The target is a bacterial ribonuclease P protein component, with this sequence: MLPRSHRLNKKQDIEKVFRFGRSVYVGNLGLRLAPNKLPVSRFTVVVSLKVSKKAVERNRLKRRLREILRQEIMPAVKNGIDGLILTQKPLLELSFDELKQQTITLFKKARLI

The starting antibody Fv, with its heavy chain (HC) and light chain (LC) each numbered sequentially, is: VH: QVQLQQSGGGSVKPGGSLKLSCSASGFTDTRGFTSWVRQTPEKRLEWVASMGGFGDTYYPDTVKGRFTISRDTVKNIVYLQMSSLRSEDTAMYYCVREYNTLLYWGQGTTVTVSS VL: DVLLTQTPLSLPVSLGEQASISCRSSQSVEELDGITYLEWYLQKPGQSPKLLIYKASNRYSGVPDRFSGSGSGTDFTLKISRVEAEDLGIYYCFQLGNKPLTFGGGTKLEIK

Modelled complex:
Amino acid sequence: MLPRSHRLNKKQDIEKVFRFGRSVYVGNLGLRLAPNKLPVSRFTVVVSLKVSKKAVERNRLKRRLREILRQEIMPAVKNGIDGLILTQKPLLELSFDELKQQTITLFKKARLI
Amino acid sequence: QVQLQQSGGGSVKPGGSLKLSCSASGFTDTRGFTSWVRQTPEKRLEWVASMGGFGDTYYPDTVKGRFTISRDTVKNIVYLQMSSLRSEDTAMYYCVREYNTLLYWGQGTTVTVSS
Amino acid sequence: DVLLTQTPLSLPVSLGEQASISCRSSQSVEELDGITYLEWYLQKPGQSPKLLIYKASNRYSGVPDRFSGSGSGTDFTLKISRVEAEDLGIYYCFQLGNKPLTFGGGTKLEIK
């Protein structure tokens, strides 16, 4: 979904953002942010077992959020940011358009777009 | 090899001011998480200021309005400006800084506030 | 704020004995990734605190295997299976949540 250069996927890099990042929330979405030293921004979507014990549901939510990131966020997002998209269970009930609008609102509130 | 070198401590009377400095070498990221932590004479560790990677600052109520954390990203120095000092601010002050997901501690500088 | 309560405050021990130090948090220190960012530090006289255990149970590089951390949720334990003279000092548990960072009150490990 995201181009490889925009994927935050190394364990140590993810842990740094979890531990030292600044948080912003809109409804049941969160964004935790830290600066990086790269010419691009990188993101990962976090869907824990607390959101759903069913892997099918977790993977569907991840896929939908990654698609929204690719289409709506990545073209306009500030560079040099590592980010975690944090999720809660009520997101499973949202339509794609509702999830998209909340994601856009979240990134605007974080001043990344 | 990373190192934090502190300076600026000393003795002052209540109501006085001090500015602590923490100079970093070997830290290639000048925007890492930074905190000032003090150790009381009773050996308790207390957080007194933090600055995140975006320059966002945080303070406990015990020092809010009296202490200010700041940084110079060109010189790679972090400061703690302390004002309206009280005897309970007497402590060893450490700068603590994140690098590669680990926290590194300076050598400490003593601040004594005595009437 | 997350309150960390350490017990005991002082732990006299004979060399070669086991030592056990408790840290209890007022709320969970587990992050949304399922990882518990609870650390243990040792401060020897005249030194800065040095990392022993991270993520509740992982030994930092160069830390002897006689040190072990355990626990989850709100209850954490540091054990030293056979205390050596170099292990003496003050032990702190530490957490960095979304802010602020907080410390346990310290446990002084000393010779009986």

All structures and binding effects described here are computed, and none has been measured.

What happens when HC p.Thr28Asp, p.Phe54Tyr and p.Asp56Tyr are made together?

Result: The calculation strongly disfavors this variant, and the starting design remains the parent. In that design, HC Thr28 in CDR-H1 only grazes target Lys37. In CDR-H2, Phe54 lies across the target's Arg22, Leu33, Ala34, Pro35 and Ile81, and Asp56 also meets Arg22. The variant cannot be placed reliably on the target. A hydroxyl added to a largely nonpolar patch could be responsible, as could the loss of an acid beside an arginine.

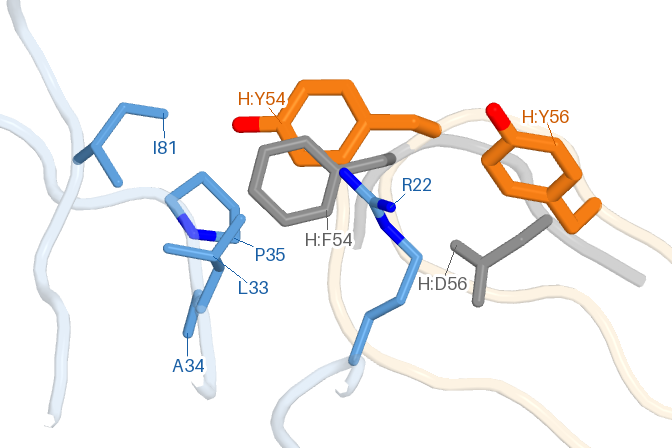
HC p.Phe54Tyr and p.Asp56Tyr are overlaid on the parent's pose near target Arg22, Leu33, Ala34, Pro35 and Ile81, with old side chains gray, new ones orange and target residues blue. Dashes in these pictures mark polar contacts in a single prediction; the text counts only contacts that most of the models share.

How does the design respond to HC p.Thr28Ser and p.Arg31Ala?

Result: Predicted affinity is higher, and this variant becomes the parent. HC Ser28 forms a hydrogen bond involving the backbone with target Lys37, a loop residue that threonine only brushed. HC Arg31 rested against target Pro35, whereas alanine makes no lasting contact. Shedding a positive charge may help against such a basic target, but either mutation could account for the gain.

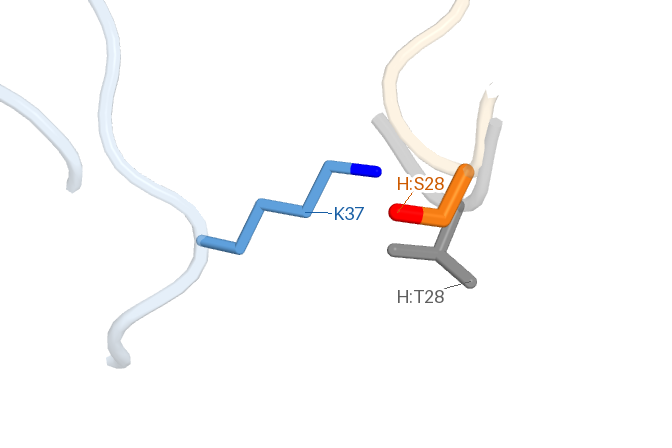
HC p.Thr28Ser is shown with target Lys37.

What does LC p.Lys99Phe do in CDR-L3?

Result: The mutation is disfavored by the calculation and is not kept. Neither lysine nor phenylalanine holds a steady contact with the target here. Elsewhere, HC Glu98 gains a salt bridge to target Lys16 and LC Tyr37 gains contact with target Phe18, so the contacts do not explain the drop.

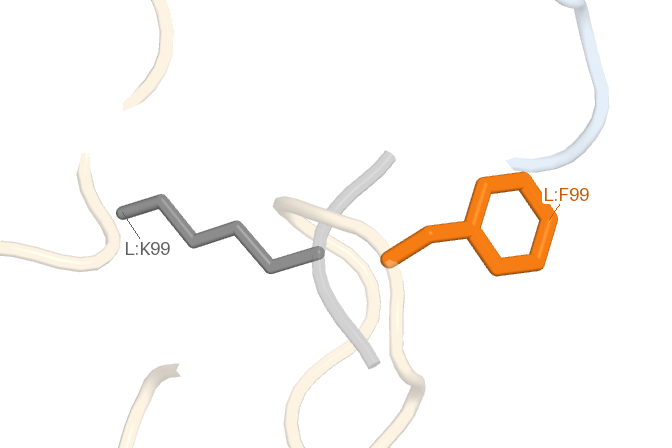
LC p.Lys99Phe is shown, with no target residue near enough to draw.

How does HC p.Leu103Phe fare in CDR-H3?

Result: Predicted affinity is essentially unchanged, so the parent stays. Both side chains rest against Phe20 on a target helix, and the variant also gains the salt bridge from HC Glu98 to target Lys16. This spot seems to accept either hydrophobic residue, with no clear reward for an aromatic ring.

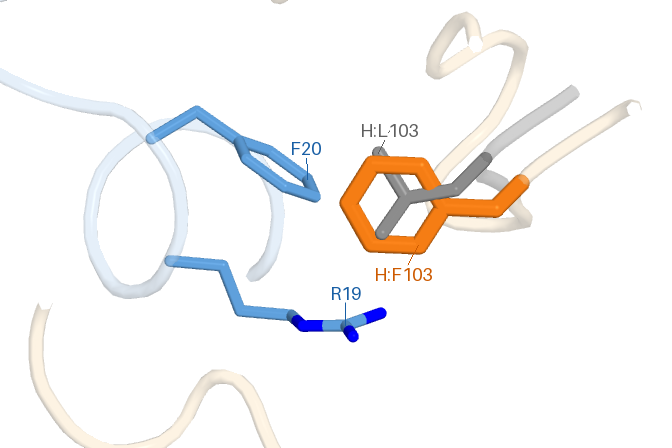
HC p.Leu103Phe is shown with target Arg19 and Phe20.

What comes of combining HC p.Ser28Thr, HC p.Phe33Pro and LC p.Asp33Leu?

Result: The calculation has no real preference, and the parent is retained. Restoring HC Thr28 loses the hydrogen bond to target Lys37, while HC Pro33 still touches target Phe20 as phenylalanine did. In CDR-L1, LC Asp33 lay against target Phe18, and leucine reaches target Val46 and Ser48 instead. LC Glu30 gains contact with target Phe18 and takes over the salt bridge to target Arg32 from LC Glu31, which now pairs with target Lys50. Gains and losses may be cancelling.

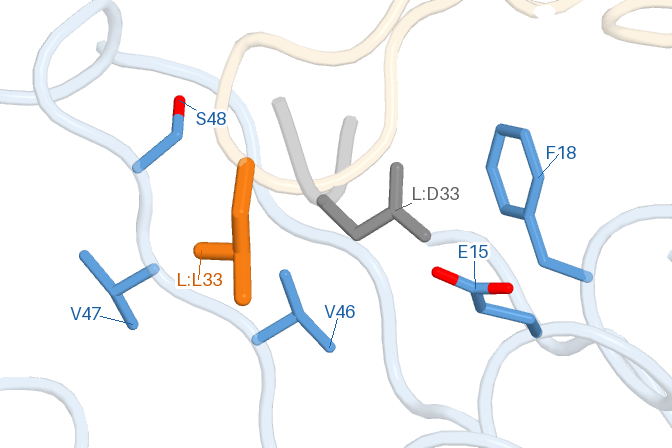
LC p.Asp33Leu is shown with target Glu15, Phe18, Val46, Val47 and Ser48.

What is the effect of HC p.Asp56Val, HC p.Leu103Arg and LC p.Tyr37Thr?

Result: Predicted affinity is much lower, and all three mutations are dropped. No dependable binding pose emerges. In the parent, HC Asp56 meets target Arg22, HC Leu103 covers target Phe20, and LC Tyr37 lies along target Glu15 and Arg19. The variant removes an acid, puts a charge at a hydrophobic contact and shrinks a broad ring, any of which could be costly.

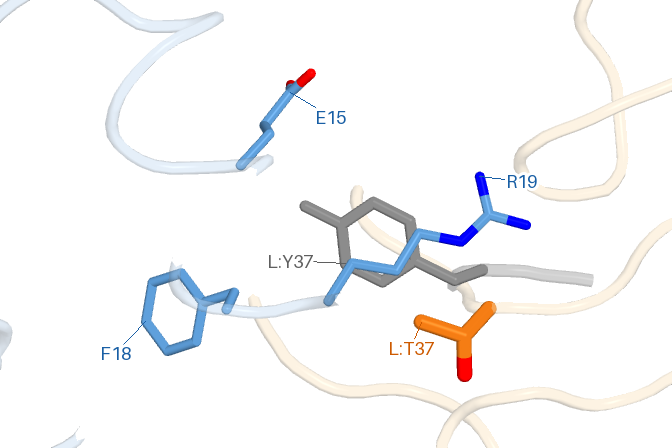
LC p.Tyr37Thr is overlaid on the parent's pose beside target Glu15, Phe18 and Arg19.

Where do HC p.Ser28Tyr, HC p.Thr101Arg and LC p.Phe94Asp take the design?

Result: This set is heavily disfavored by the calculation, leaving the parent in place. HC Ser28 had bonded to target Lys37, and LC Phe94 only skimmed target Arg19. HC Thr101 in CDR-H3 had nestled against target Gln12 and Lys16, with a backbone hydrogen bond to Arg19. A long, positive arginine is plausibly a poor match for that basic helix, but the variant has no trustworthy pose and the cause cannot be singled out.

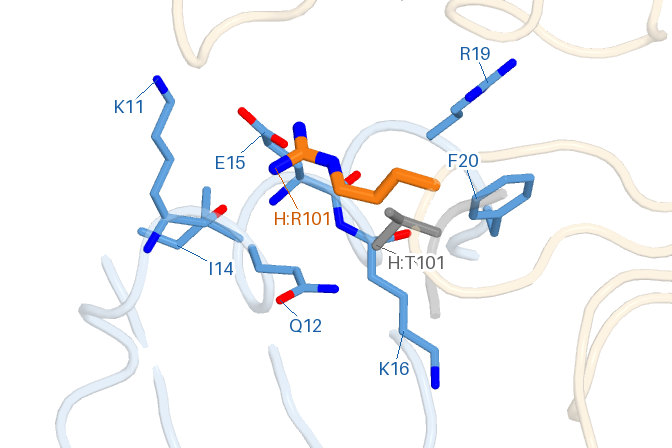
HC p.Thr101Arg is overlaid on the parent's pose among target Lys11, Gln12, Ile14, Glu15, Lys16, Arg19 and Phe20.

What follows from pairing HC p.Phe54Val with LC p.Gly97Gln?

Result: Predicted affinity falls sharply, and the pair is discarded. The parent's HC Phe54 spans Leu33, Ala34, Pro35 and Ile81 on the target's strands, while LC Gly97 in CDR-L3 just grazes target Arg19. The variant finds no convincing position on the target. Valine may be too short to cover the patch, and replacing glycine could also strain its loop.

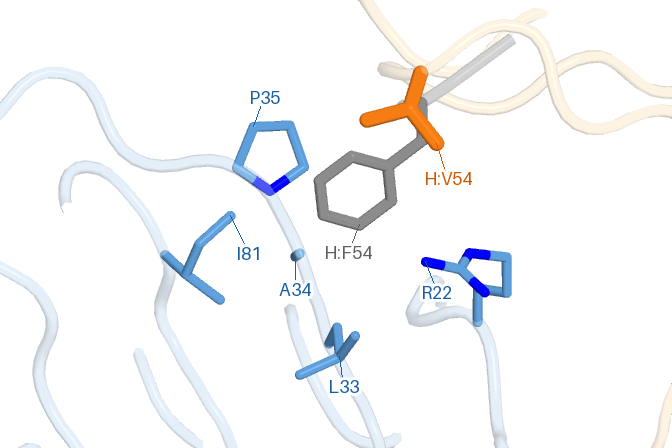
HC p.Phe54Val is overlaid on the parent's pose with target Arg22, Leu33, Ala34, Pro35 and Ile81.

What does the calculation make of LC p.Asn98Ser?

Result: It disfavors the mutation, so asparagine stays. LC Asn98 in CDR-L3 hydrogen-bonds to target Ser23, and the shorter serine makes no lasting contact. LC Leu32 also leaves target Phe18. These losses apparently outweigh new salt bridges from HC Asp29 to target Lys37 and from HC Glu98 to target Lys16, along with LC Tyr37 reaching Phe18.

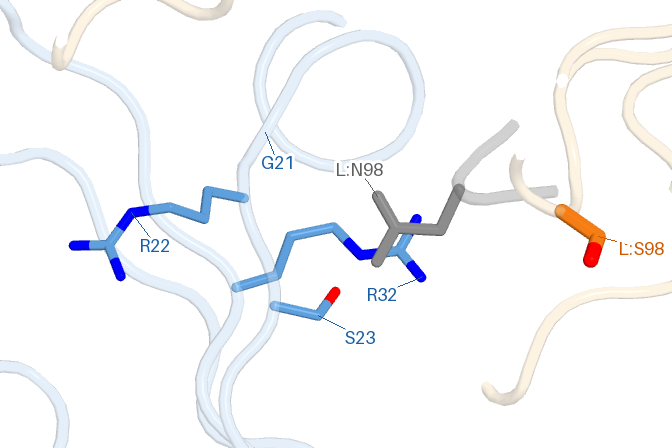
LC p.Asn98Ser is shown with target Gly21, Arg22, Ser23 and Arg32.

How do HC p.Tyr58Arg, LC p.Glu31Leu and LC p.Ile35Pro perform together?

Result: The variant has lower predicted affinity and does not replace the parent. HC Tyr58 lightly touched target Arg22, while arginine holds no contact. LC Leu31 trades glutamate's salt bridge to target Arg32 for packing against Arg32 and Phe18. LC Ile35 met target Glu15, but proline meets Phe18. Other contacts appear, including a salt bridge from LC Glu30 to target Lys50. The added positive charge or a stiffer CDR-L1 might explain the decline.

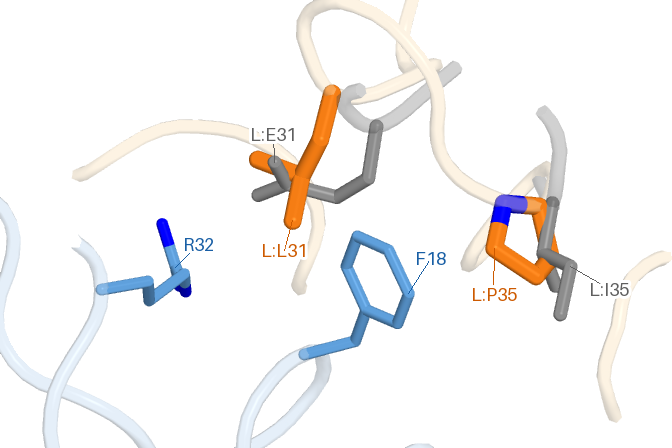
LC p.Glu31Leu and p.Ile35Pro are shown with target Phe18 and Arg32, with the parent overlaid on the new pose.

What happens with LC p.Gly97Asn alone?

Result: Predicted affinity is lower, and glycine is retained. Asparagine loses glycine's faint contact with target Arg19, and the binder shifts on the target. LC Leu32 comes off target Phe18, while LC Tyr37 gains it and LC Glu30 pairs with target Lys50. Since the glutamine variant also fared poorly, this loop may need glycine's small size or flexibility.

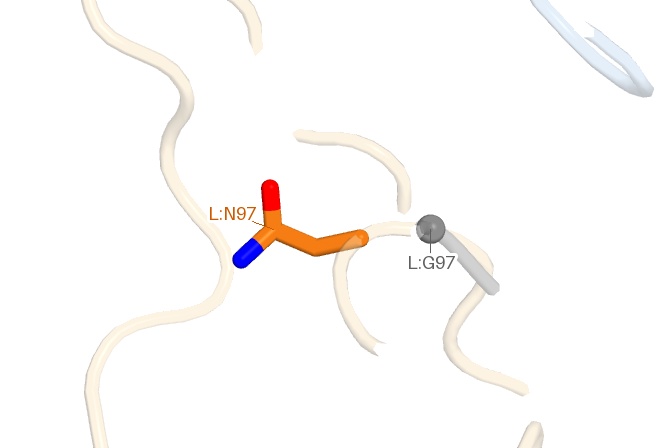
LC p.Gly97Asn is shown with the parent overlaid on the new pose and no target residue near enough to draw.

What do HC p.Ser28Ala and p.Asp56Arg bring?

Result: The calculation weighs heavily against them, and the parent stands. HC Ser28 had bonded to target Lys37 and HC Asp56 had rested against target Arg22, but the variant yields no reliable pose. Reversing the charge beside Arg22 could well cause repulsion, although the alanine may contribute too.

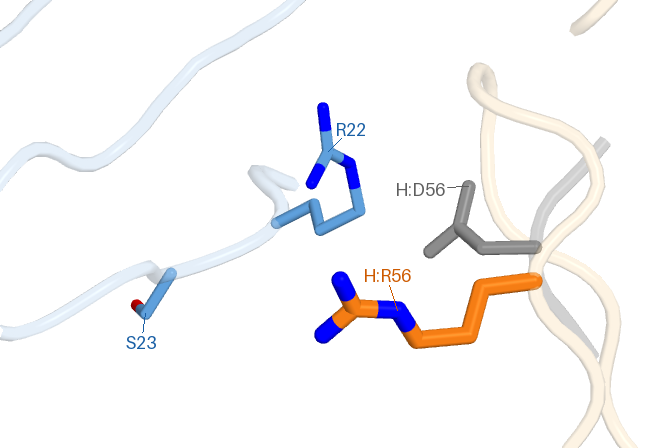
HC p.Asp56Arg is overlaid on the parent's pose beside target Arg22 and Ser23.

How does the combination of HC p.Ser28Gly, p.Asp29Glu and p.Phe54Trp turn out?

Result: Predicted affinity is far lower, so none is carried forward. In the parent, HC Ser28 and Asp29 both engage target Lys37, Asp29 forms a salt bridge with target Lys16, and HC Phe54 covers the patch around target Pro35. The variant's placement is too uncertain to read contacts from. Tryptophan may fit that patch poorly, or a looser CDR-H1 with a longer acid may miss the lysines.

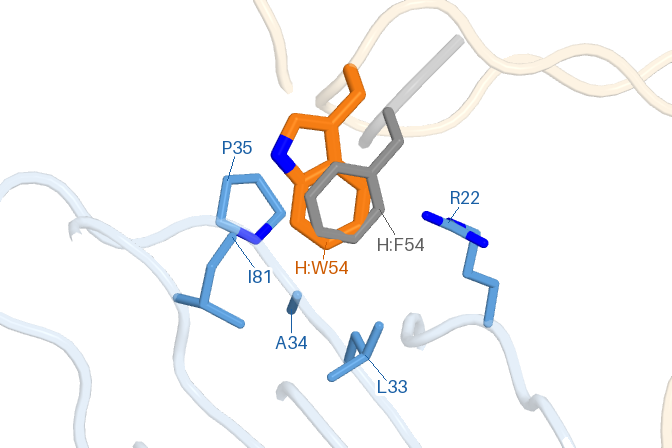
HC p.Phe54Trp is shown with target Arg22, Leu33, Ala34, Pro35 and Ile81.

What does LC p.Asp33Leu do by itself?

Result: The mutation is favored by the calculation and gives a new parent. Aspartate lay against target Phe18, whereas leucine reaches Val46 on a target strand. LC Leu32 joins it there, LC Tyr37 gains target Phe18, and the salt bridge to target Arg32 passes from LC Glu31 to Glu30. A hydrophobic side chain probably suits this nonpolar surface better than a charge does. The two HC mutations that accompanied it earlier may have masked the benefit.

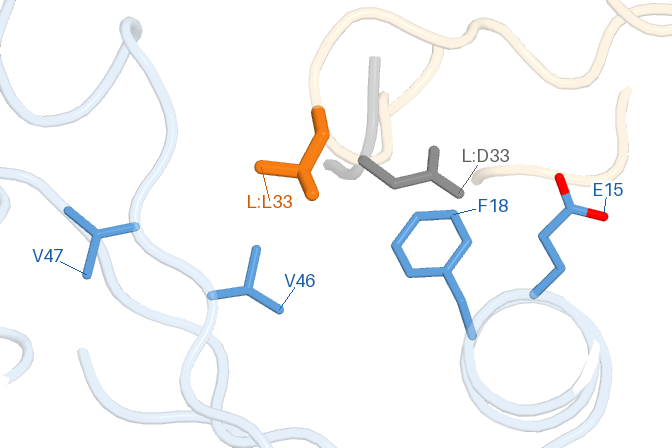
LC p.Asp33Leu is shown with target Glu15, Phe18, Val46 and Val47.

What happens when LC p.Glu31Thr, p.Tyr37Phe and p.Lys99Phe are added?

Result: Predicted affinity rises, and all three pass into the parent. LC Glu31 only skimmed target Phe18 and Lys50, while threonine settles against Phe18. LC Phe37 keeps tyrosine's contacts with target Glu15 and Arg19 but lets go of Phe18. LC Phe99 loses lysine's glancing contacts with target Arg19 through Gly21 and Ser23.

Elsewhere, LC Leu33 reaches target Ile14, and HC Ser28 and Asp29 regain their hold on target Lys37. LC Glu30 and Gly97 lose their bonds to target Arg32, and LC Leu32 leaves target Val46. A less polar CDR-L1 may drive the gain, but no single mutation can be credited, and p.Lys99Phe alone was disfavored in an earlier parent.

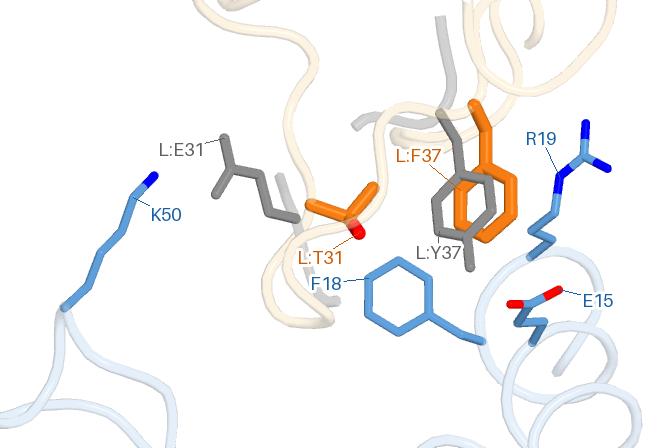
LC p.Tyr37Phe and p.Glu31Thr are shown with target Glu15, Phe18, Arg19 and Lys50.

What is the effect of HC p.Asp56Ser alone?

Result: The calculation strongly disfavors it, and the parent is kept. Aspartate sat against target Arg22, and with serine no credible pose is found. This isolated change suggests that the negative charge matters, which fits the poor showing of the variants carrying tyrosine, valine or arginine here.

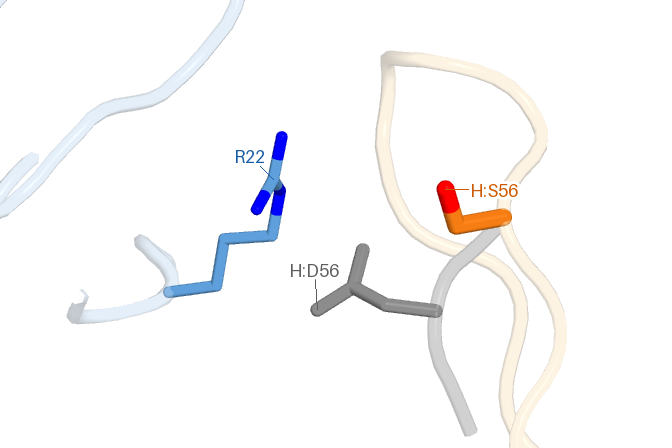
HC p.Asp56Ser is shown with target Arg22.

The best design overall carries HC p.Thr28Ser and p.Arg31Ala with LC p.Glu31Thr, p.Asp33Leu, p.Tyr37Phe and p.Lys99Phe. Its predicted affinity is much higher than that of the starting design, and its modelled interface is moderately confident.

Its sequence is: VH: QVQLQQSGGGSVKPGGSLKLSCSASGFSDTAGFTSWVRQTPEKRLEWVASMGGFGDTYYPDTVKGRFTISRDTVKNIVYLQMSSLRSEDTAMYYCVREYNTLLYWGQGTTVTVSS VL: DVLLTQTPLSLPVSLGEQASISCRSSQSVETLLGITFLEWYLQKPGQSPKLLIYKASNRYSGVPDRFSGSGSGTDFTLKISRVEAEDLGIYYCFQLGNFPLTFGGGTKLEIK

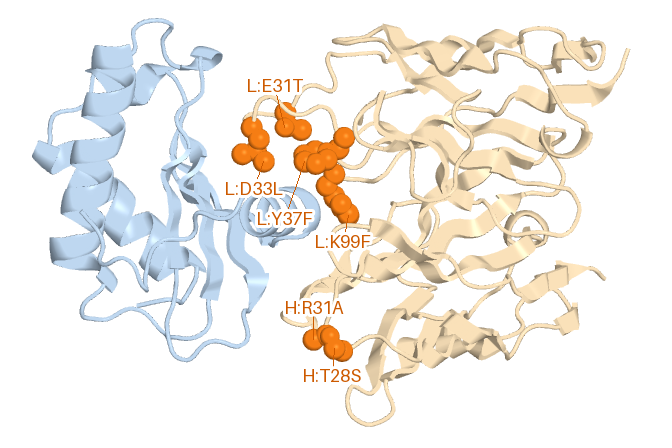
The whole final complex is shown with the target pale blue, the binder pale orange and the side chains that differ from the start as orange spheres.

Against this target, the predictions favor acids facing basic residues and hydrophobic side chains covering the nonpolar patches. The clearest preference is for HC Asp56 beside target Arg22. The best design also pairs HC Asp29 and Glu98 with target Lys16, LC Glu39 with target Arg19, and LC Lys55 with target Glu15. HC Ser28 and Thr101 are small polar residues that hydrogen-bond through the backbone with target Lys37 and Arg19, respectively.

Among the hydrophobic contacts, the calculation favors LC Leu33 against target Ile14, Phe18 and Val46, and accepts leucine or phenylalanine at HC 103 against target Phe20. HC Phe54 appears worth keeping over target Leu33, Ala34, Pro35 and Ile81, though it was never changed alone. In CDR-L3, LC Gly97 and Asn98 are preferred to the replacements tried. The predictions argue against removing the acid at HC 56 and, less firmly because those mutations came in groups, against adding arginine to loops that face this already basic protein.